Fitting a nanobody to a bacterial DUF1492 protein

How does a binder grip a surface that is both greasy and charged? The largely helical site on this bacterial DUF1492 domain-containing protein mixes the two. Burying nonpolar side chains is generally favorable, but burying a charge costs energy unless a partner replaces the water it loses.

Target sequence: MASAKVLYNLEKTMNTYKELKKKLEMLSMSIIKIRPMDGNNNSKITILDKLLEMDDMLDGLDEKEEMLLRLVYLEGTTFEKASSTIGVSRATAFRMRDRAATKIYEMKGRIYVSMPGCV

Starting nanobody: QVQLVESGGGLVQPGGSLRLSCVASGFDSDVYRTNWFRQAPGKEREFVAGVNSIRNITYYADSVKGRFTVSRDDAKNTVYLQMNSLKPEDTGVYYCKREDYPPFLLLWGQGTQVTVSS

Numbering runs sequentially along each chain, without an antibody scheme. Every structure and outcome here comes from computation, not from an assay. Each round makes substitutions in the template, the best nanobody so far. The starting design has no reliably predicted placement on the target.

Round 1. What does the charge reversal E99->R do in CDR3?

Result: It is predicted to be neutral. Neither version settles into a dependable pose, so there are no contacts to interpret. The template keeps E99.

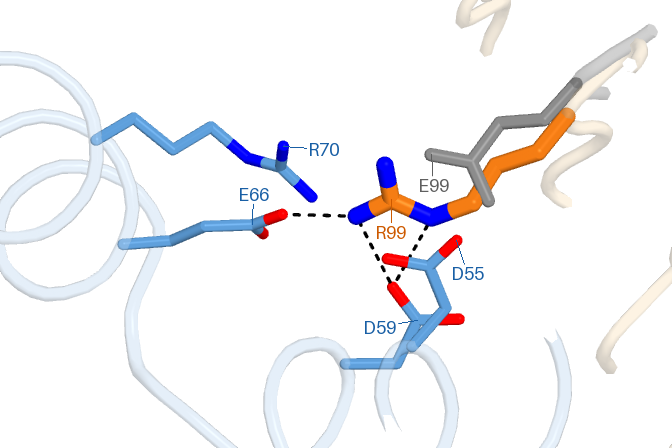
E99->R with target D55, D59, E66 and R70; close-ups show the old side chain in gray, the new in orange and target residues in blue. Only one of the repeated predictions is pictured each time, with dashes for its possible hydrogen bonds; the text follows the consensus of the predictions, so the two can differ.

Round 2. How does R33->W/F104->Y, in CDR1 and CDR3, fare?

Result: The pair is expected to reduce affinity and is dropped. Placement remains uncertain, and neither substitution can be blamed individually.

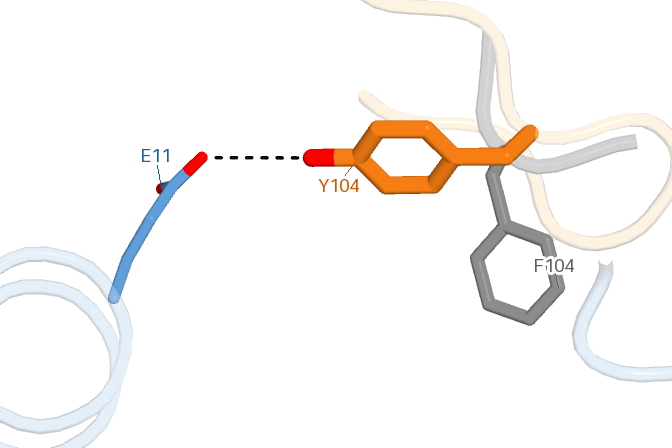
F104->Y with target E11, the old binder laid onto the new pose.

Round 3. What about F104->K alone?

Result: Trading the ring for a positive charge is predicted to be deleterious. With no trustworthy pose, contacts cannot say why. The template stands.

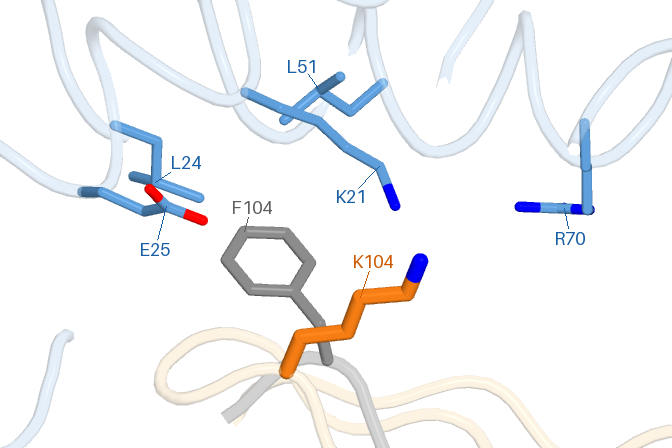
F104->K with target K21, L24, E25, L51 and R70.

Round 4. What follows from V31->L/R55->K, in CDR1 and CDR2?

Result: This pair is expected to enhance affinity and becomes the template. A credible pose appears, with binder L31 against target L48. Binder K55 forms a salt bridge, a pairing of opposite charges, with target D49 and also leans on L52. Both fit the local chemistry, but their shares of the credit are unknown.

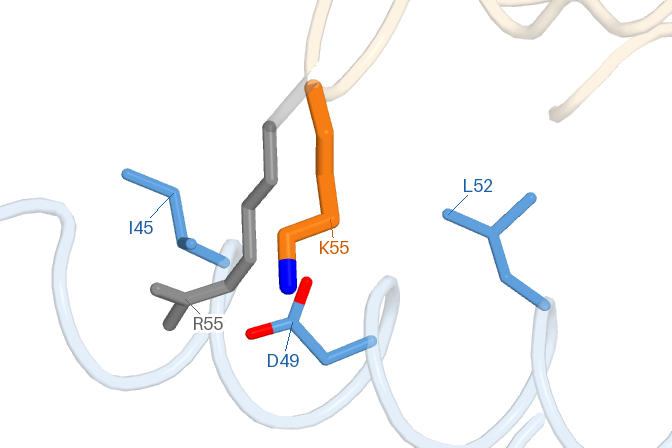
R55->K with target I45, D49 and L52.

Round 5. How does F104->K behave in this template?

Result: It is predicted to be strongly deleterious and is discarded. Binder F104 lies against target K21, L24, E25 and L51, whereas the lysine variant has no definite pose. The leucines and the carbon stems of the charged residues probably suit a ring better than a charge.

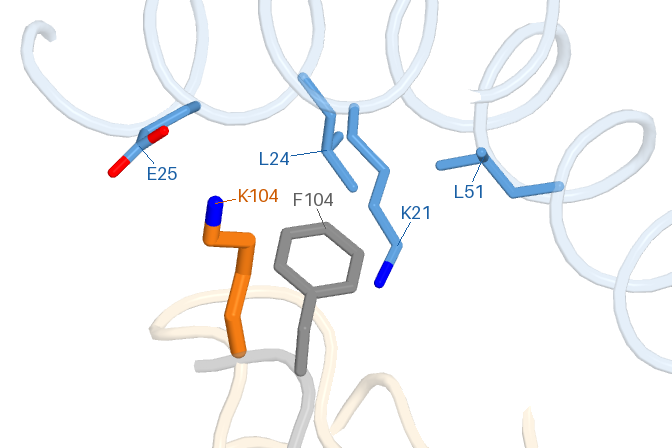
F104->K with target K21, L24, E25 and L51.

Round 6. What happens with K55->H/K97->H, in CDR2 and CDR3?

Result: Affinity is expected to fall sharply, so both lysines stay. Binder K55 pairs with target D49, and binder K97 with D59 and E66. With histidines, the placement becomes unreliable. Shorter and mostly uncharged, histidine plausibly cannot sustain these bridges, though either loss could dominate.

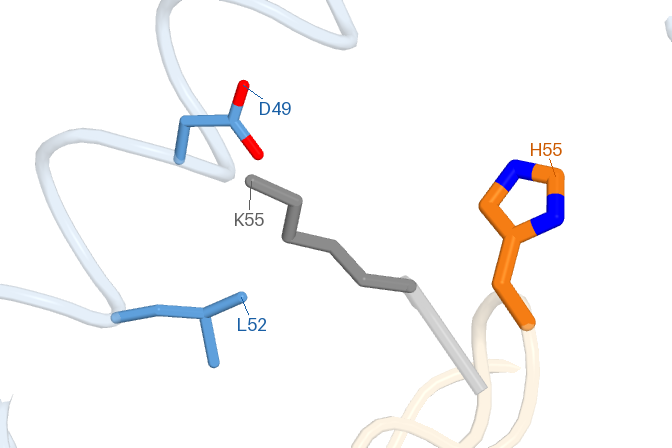
K55->H with target D49 and L52, the variant laid onto the earlier design's pose.

Round 7. What is the effect of L106->F in CDR3?

Result: It is predicted to be highly beneficial and joins the template. The leucine touches target R70, while phenylalanine also covers E66 and M67, suggesting that a broad ring fills this spot better.

The pose shifts too, which may contribute. Binder R45 exchanges a salt bridge with target E63 for hydrogen bonds to the backbone of D59 and L61, and binder E99 gains a hydrogen bond to target Y17.

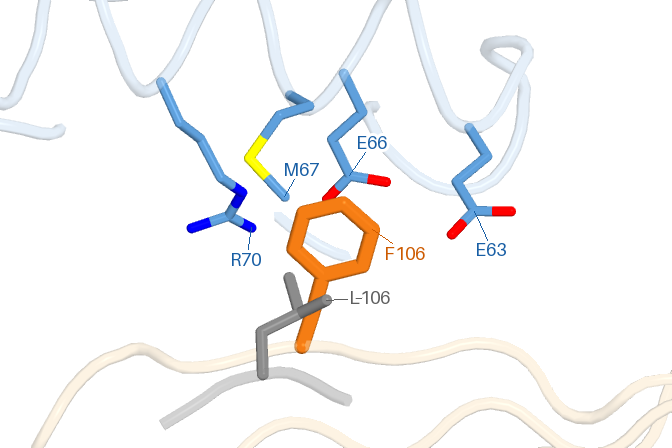
L106->F with target E63, E66, M67 and R70.

Round 8. Where does K97->Y lead?

Result: It is expected to reduce affinity greatly and is not kept. Binder K97 rests on target D59 and bridges to both D59 and E66. Tyrosine offers bulk without charge, and the pose becomes uncertain. These acids appear to need a positive partner, consistent with round 6.

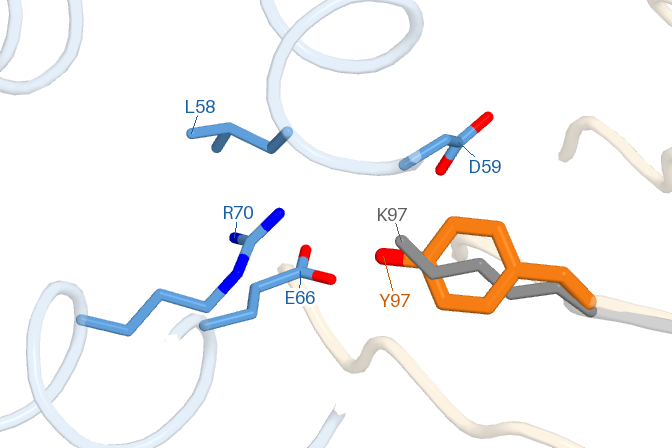
K97->Y with target L58, D59, E66 and R70, the variant laid onto the earlier design's pose.

Round 9. And R33->I, in CDR1?

Result: The prediction is severely deleterious, so R33 remains. This binder arginine lies along target L52 and D55, hydrogen-bonds to the D55 backbone, and forms salt bridges with D56 and D59. Isoleucine can supply none of that polar chemistry, which may be why no dependable pose survives.

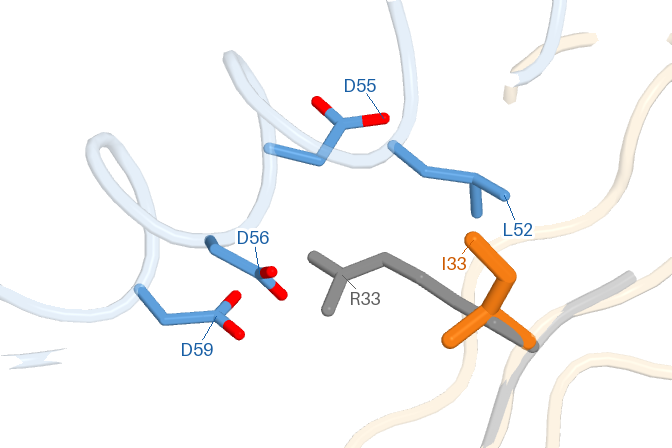
R33->I with target L52, D55, D56 and D59, the variant laid onto the earlier design's pose.

Round 10. What does F104->I bring?

Result: It is expected to reduce affinity and is set aside. Isoleucine only grazes target K21 and E25 and misses L24 and L51, all of which the ring covers. Elsewhere, binder R33 loses its hold on target D55, binder N52 leaves target L52, and binder K97 nears the like-charged target R70. Being nonpolar seems insufficient at position 104.

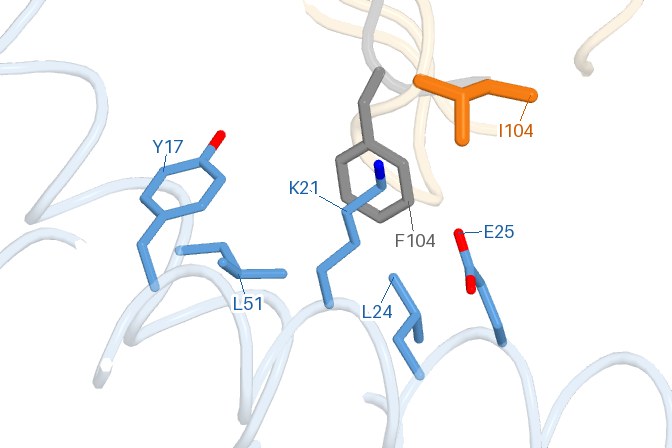
F104->I with target Y17, K21, L24, E25 and L51.

Round 11. How does the isomer swap I54->L play out in CDR2?

Result: It is predicted to be deleterious, and I54 stays. Isoleucine nestles against target L48 and L52. Leucine keeps L48 but trades L52 for I45, while binder E99 loses contact with target D55. Since the two side chains are equal in size, branching probably matters here.

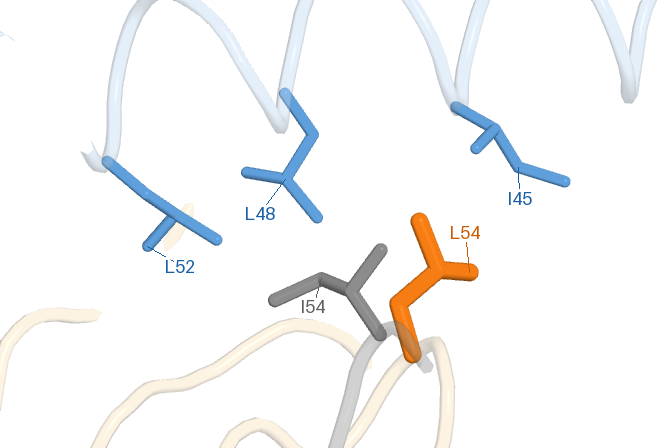
I54->L with target I45, L48 and L52.

Round 12. What comes of N35->Y/F104->M, in CDR1 and CDR3?

Result: A large drop in affinity is expected, leaving the template unchanged. Binder N35 hydrogen-bonds to target D59 and binder F104 covers the patch around target L24, but the variant cannot be placed reliably. Tyrosine may crowd D59, methionine may replace the ring poorly, or both.

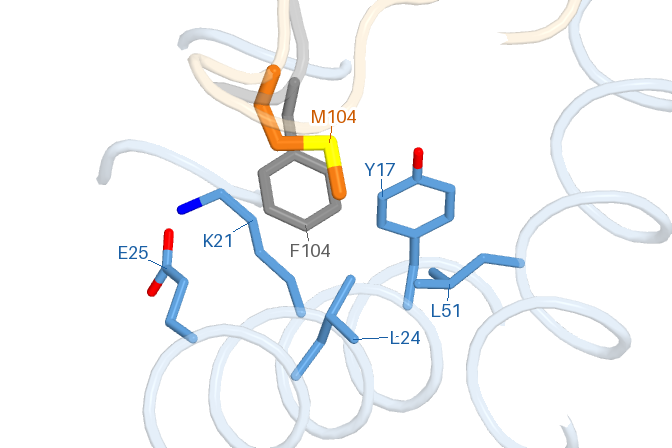
F104->M with target Y17, K21, L24, E25 and L51, the variant laid onto the earlier design's pose.

Round 13. What does R33->H do?

Result: It is predicted to be strongly deleterious and is rejected. As with isoleucine, the pose is no longer dependable. Histidine can form hydrogen bonds, but likely lacks the reach and steady charge with which arginine engages target D56 and D59.

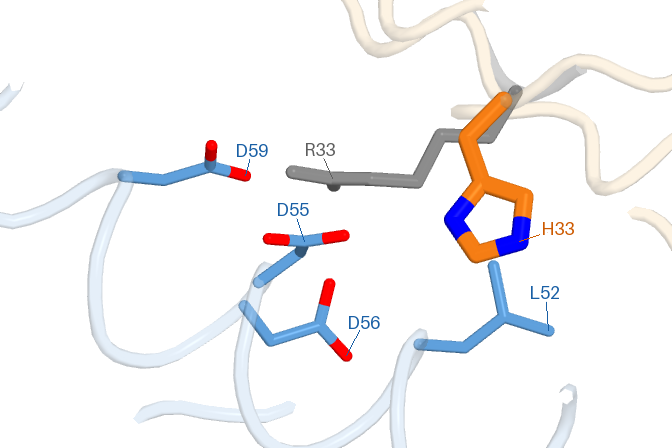
R33->H with target L52, D55, D56 and D59, the variant laid onto the earlier design's pose.

Round 14. What about K55->R, which restores the starting residue?

Result: The reversion is expected to enhance affinity and enters the template. Arginine preserves the salt bridge to target D49 and adds contact with P116. Along that same target loop, binder F47 meets V113, binder I57 meets P116, and binder N52 hydrogen-bonds to the S114 backbone. These gains apparently outweigh the lost bond between binder E99 and target Y17. The result hints that V31->L drove round 4, although it is never tested alone.

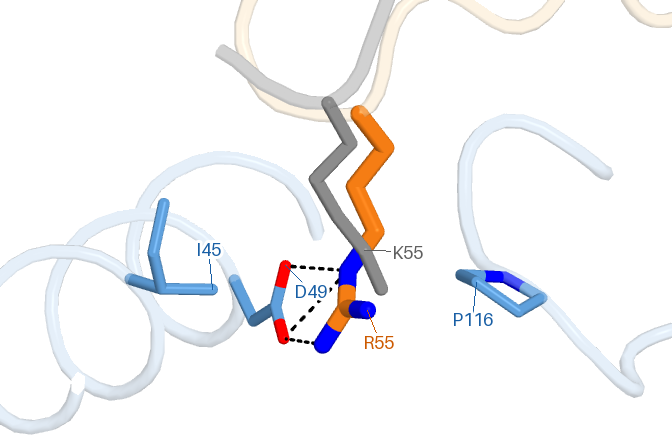
K55->R with target I45, D49 and P116.

Round 15. How does R55->K/F104->W compare?

Result: The combination is predicted to be deleterious and is dropped. Binder K55 still pairs with target D49 but misses P116. Binder W104 retains target K21 and L24, adds L51 and hydrogen-bonds to E25. Binder R33 gains a bond to the target L52 backbone, but binder F47 loses target V113, and binder N52 loses L52 and S114. This round cannot separate the substitutions.

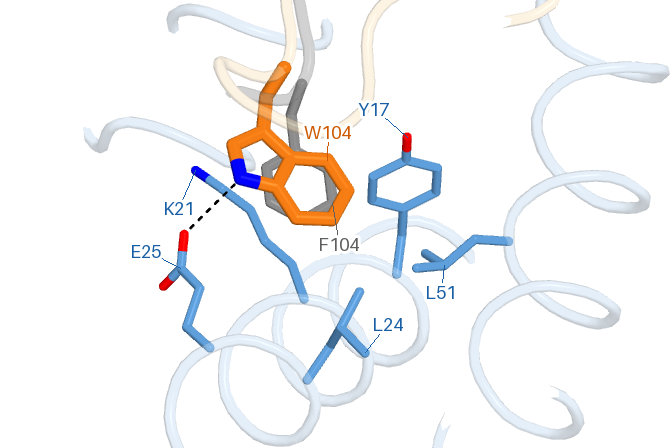
F104->W with target Y17, K21, L24, E25 and L51.

Round 16. And F104->W by itself?

Result: It is expected to reduce affinity, so F104 stays. Tryptophan keeps the ring's contacts with target K21, L24 and E25, adding L51 and a hydrogen bond to E25. Yet binder F47, N52 and I57 lose their contacts with the target's V113 to P116 loop, even with binder R55 present. The larger ring may nudge the whole nanobody, so a local gain carries a distant cost.

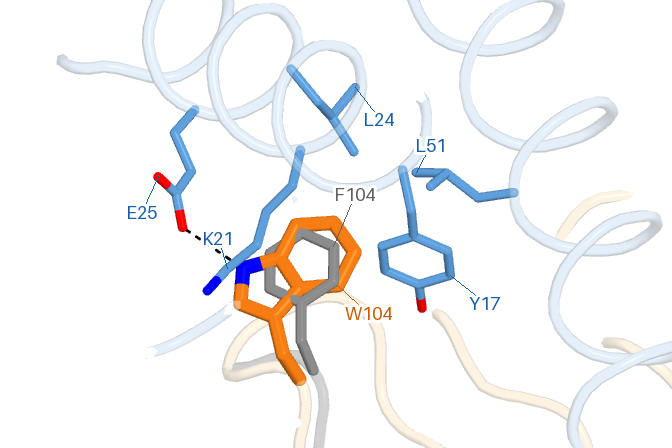
F104->W with target Y17, K21, L24, E25 and L51.

The best design overall is the round 14 template, which differs from the start by V31->L/L106->F. It has a confidently modelled interface and far better predicted affinity than the starting nanobody.

Final nanobody: QVQLVESGGGLVQPGGSLRLSCVASGFDSDLYRTNWFRQAPGKEREFVAGVNSIRNITYYADSVKGRFTVSRDDAKNTVYLQMNSLKPEDTGVYYCKREDYPPFLFLWGQGTQVTVSS

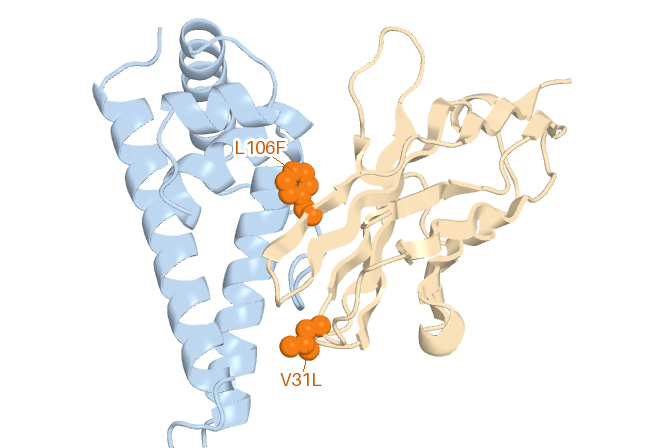
The final complex, with the target pale blue, the binder pale orange and side chains that differ from the start as orange spheres.

What does this target want from a binder? The predictions favor long, positively charged side chains facing its acids: binder R33 at target D56 and D59, K97 at D59 and E66, and R55 at D49, where arginine also reaches the loop at P116. Binder N35 and R45 add hydrogen bonds around target D59.

Around these charges, the predictions favor closely fitted nonpolar shapes: binder F106 over target E66, M67 and R70, F104 over K21, L24 and E25, and I54 against L48 and L52. Leucine at binder position 31 accompanies the first credible pose, though its own role is unresolved.

They argue against giving up the charge at binder positions 33, 55 or 97, altering the branching at 54, or replacing F104 with something charged, smaller or bulkier.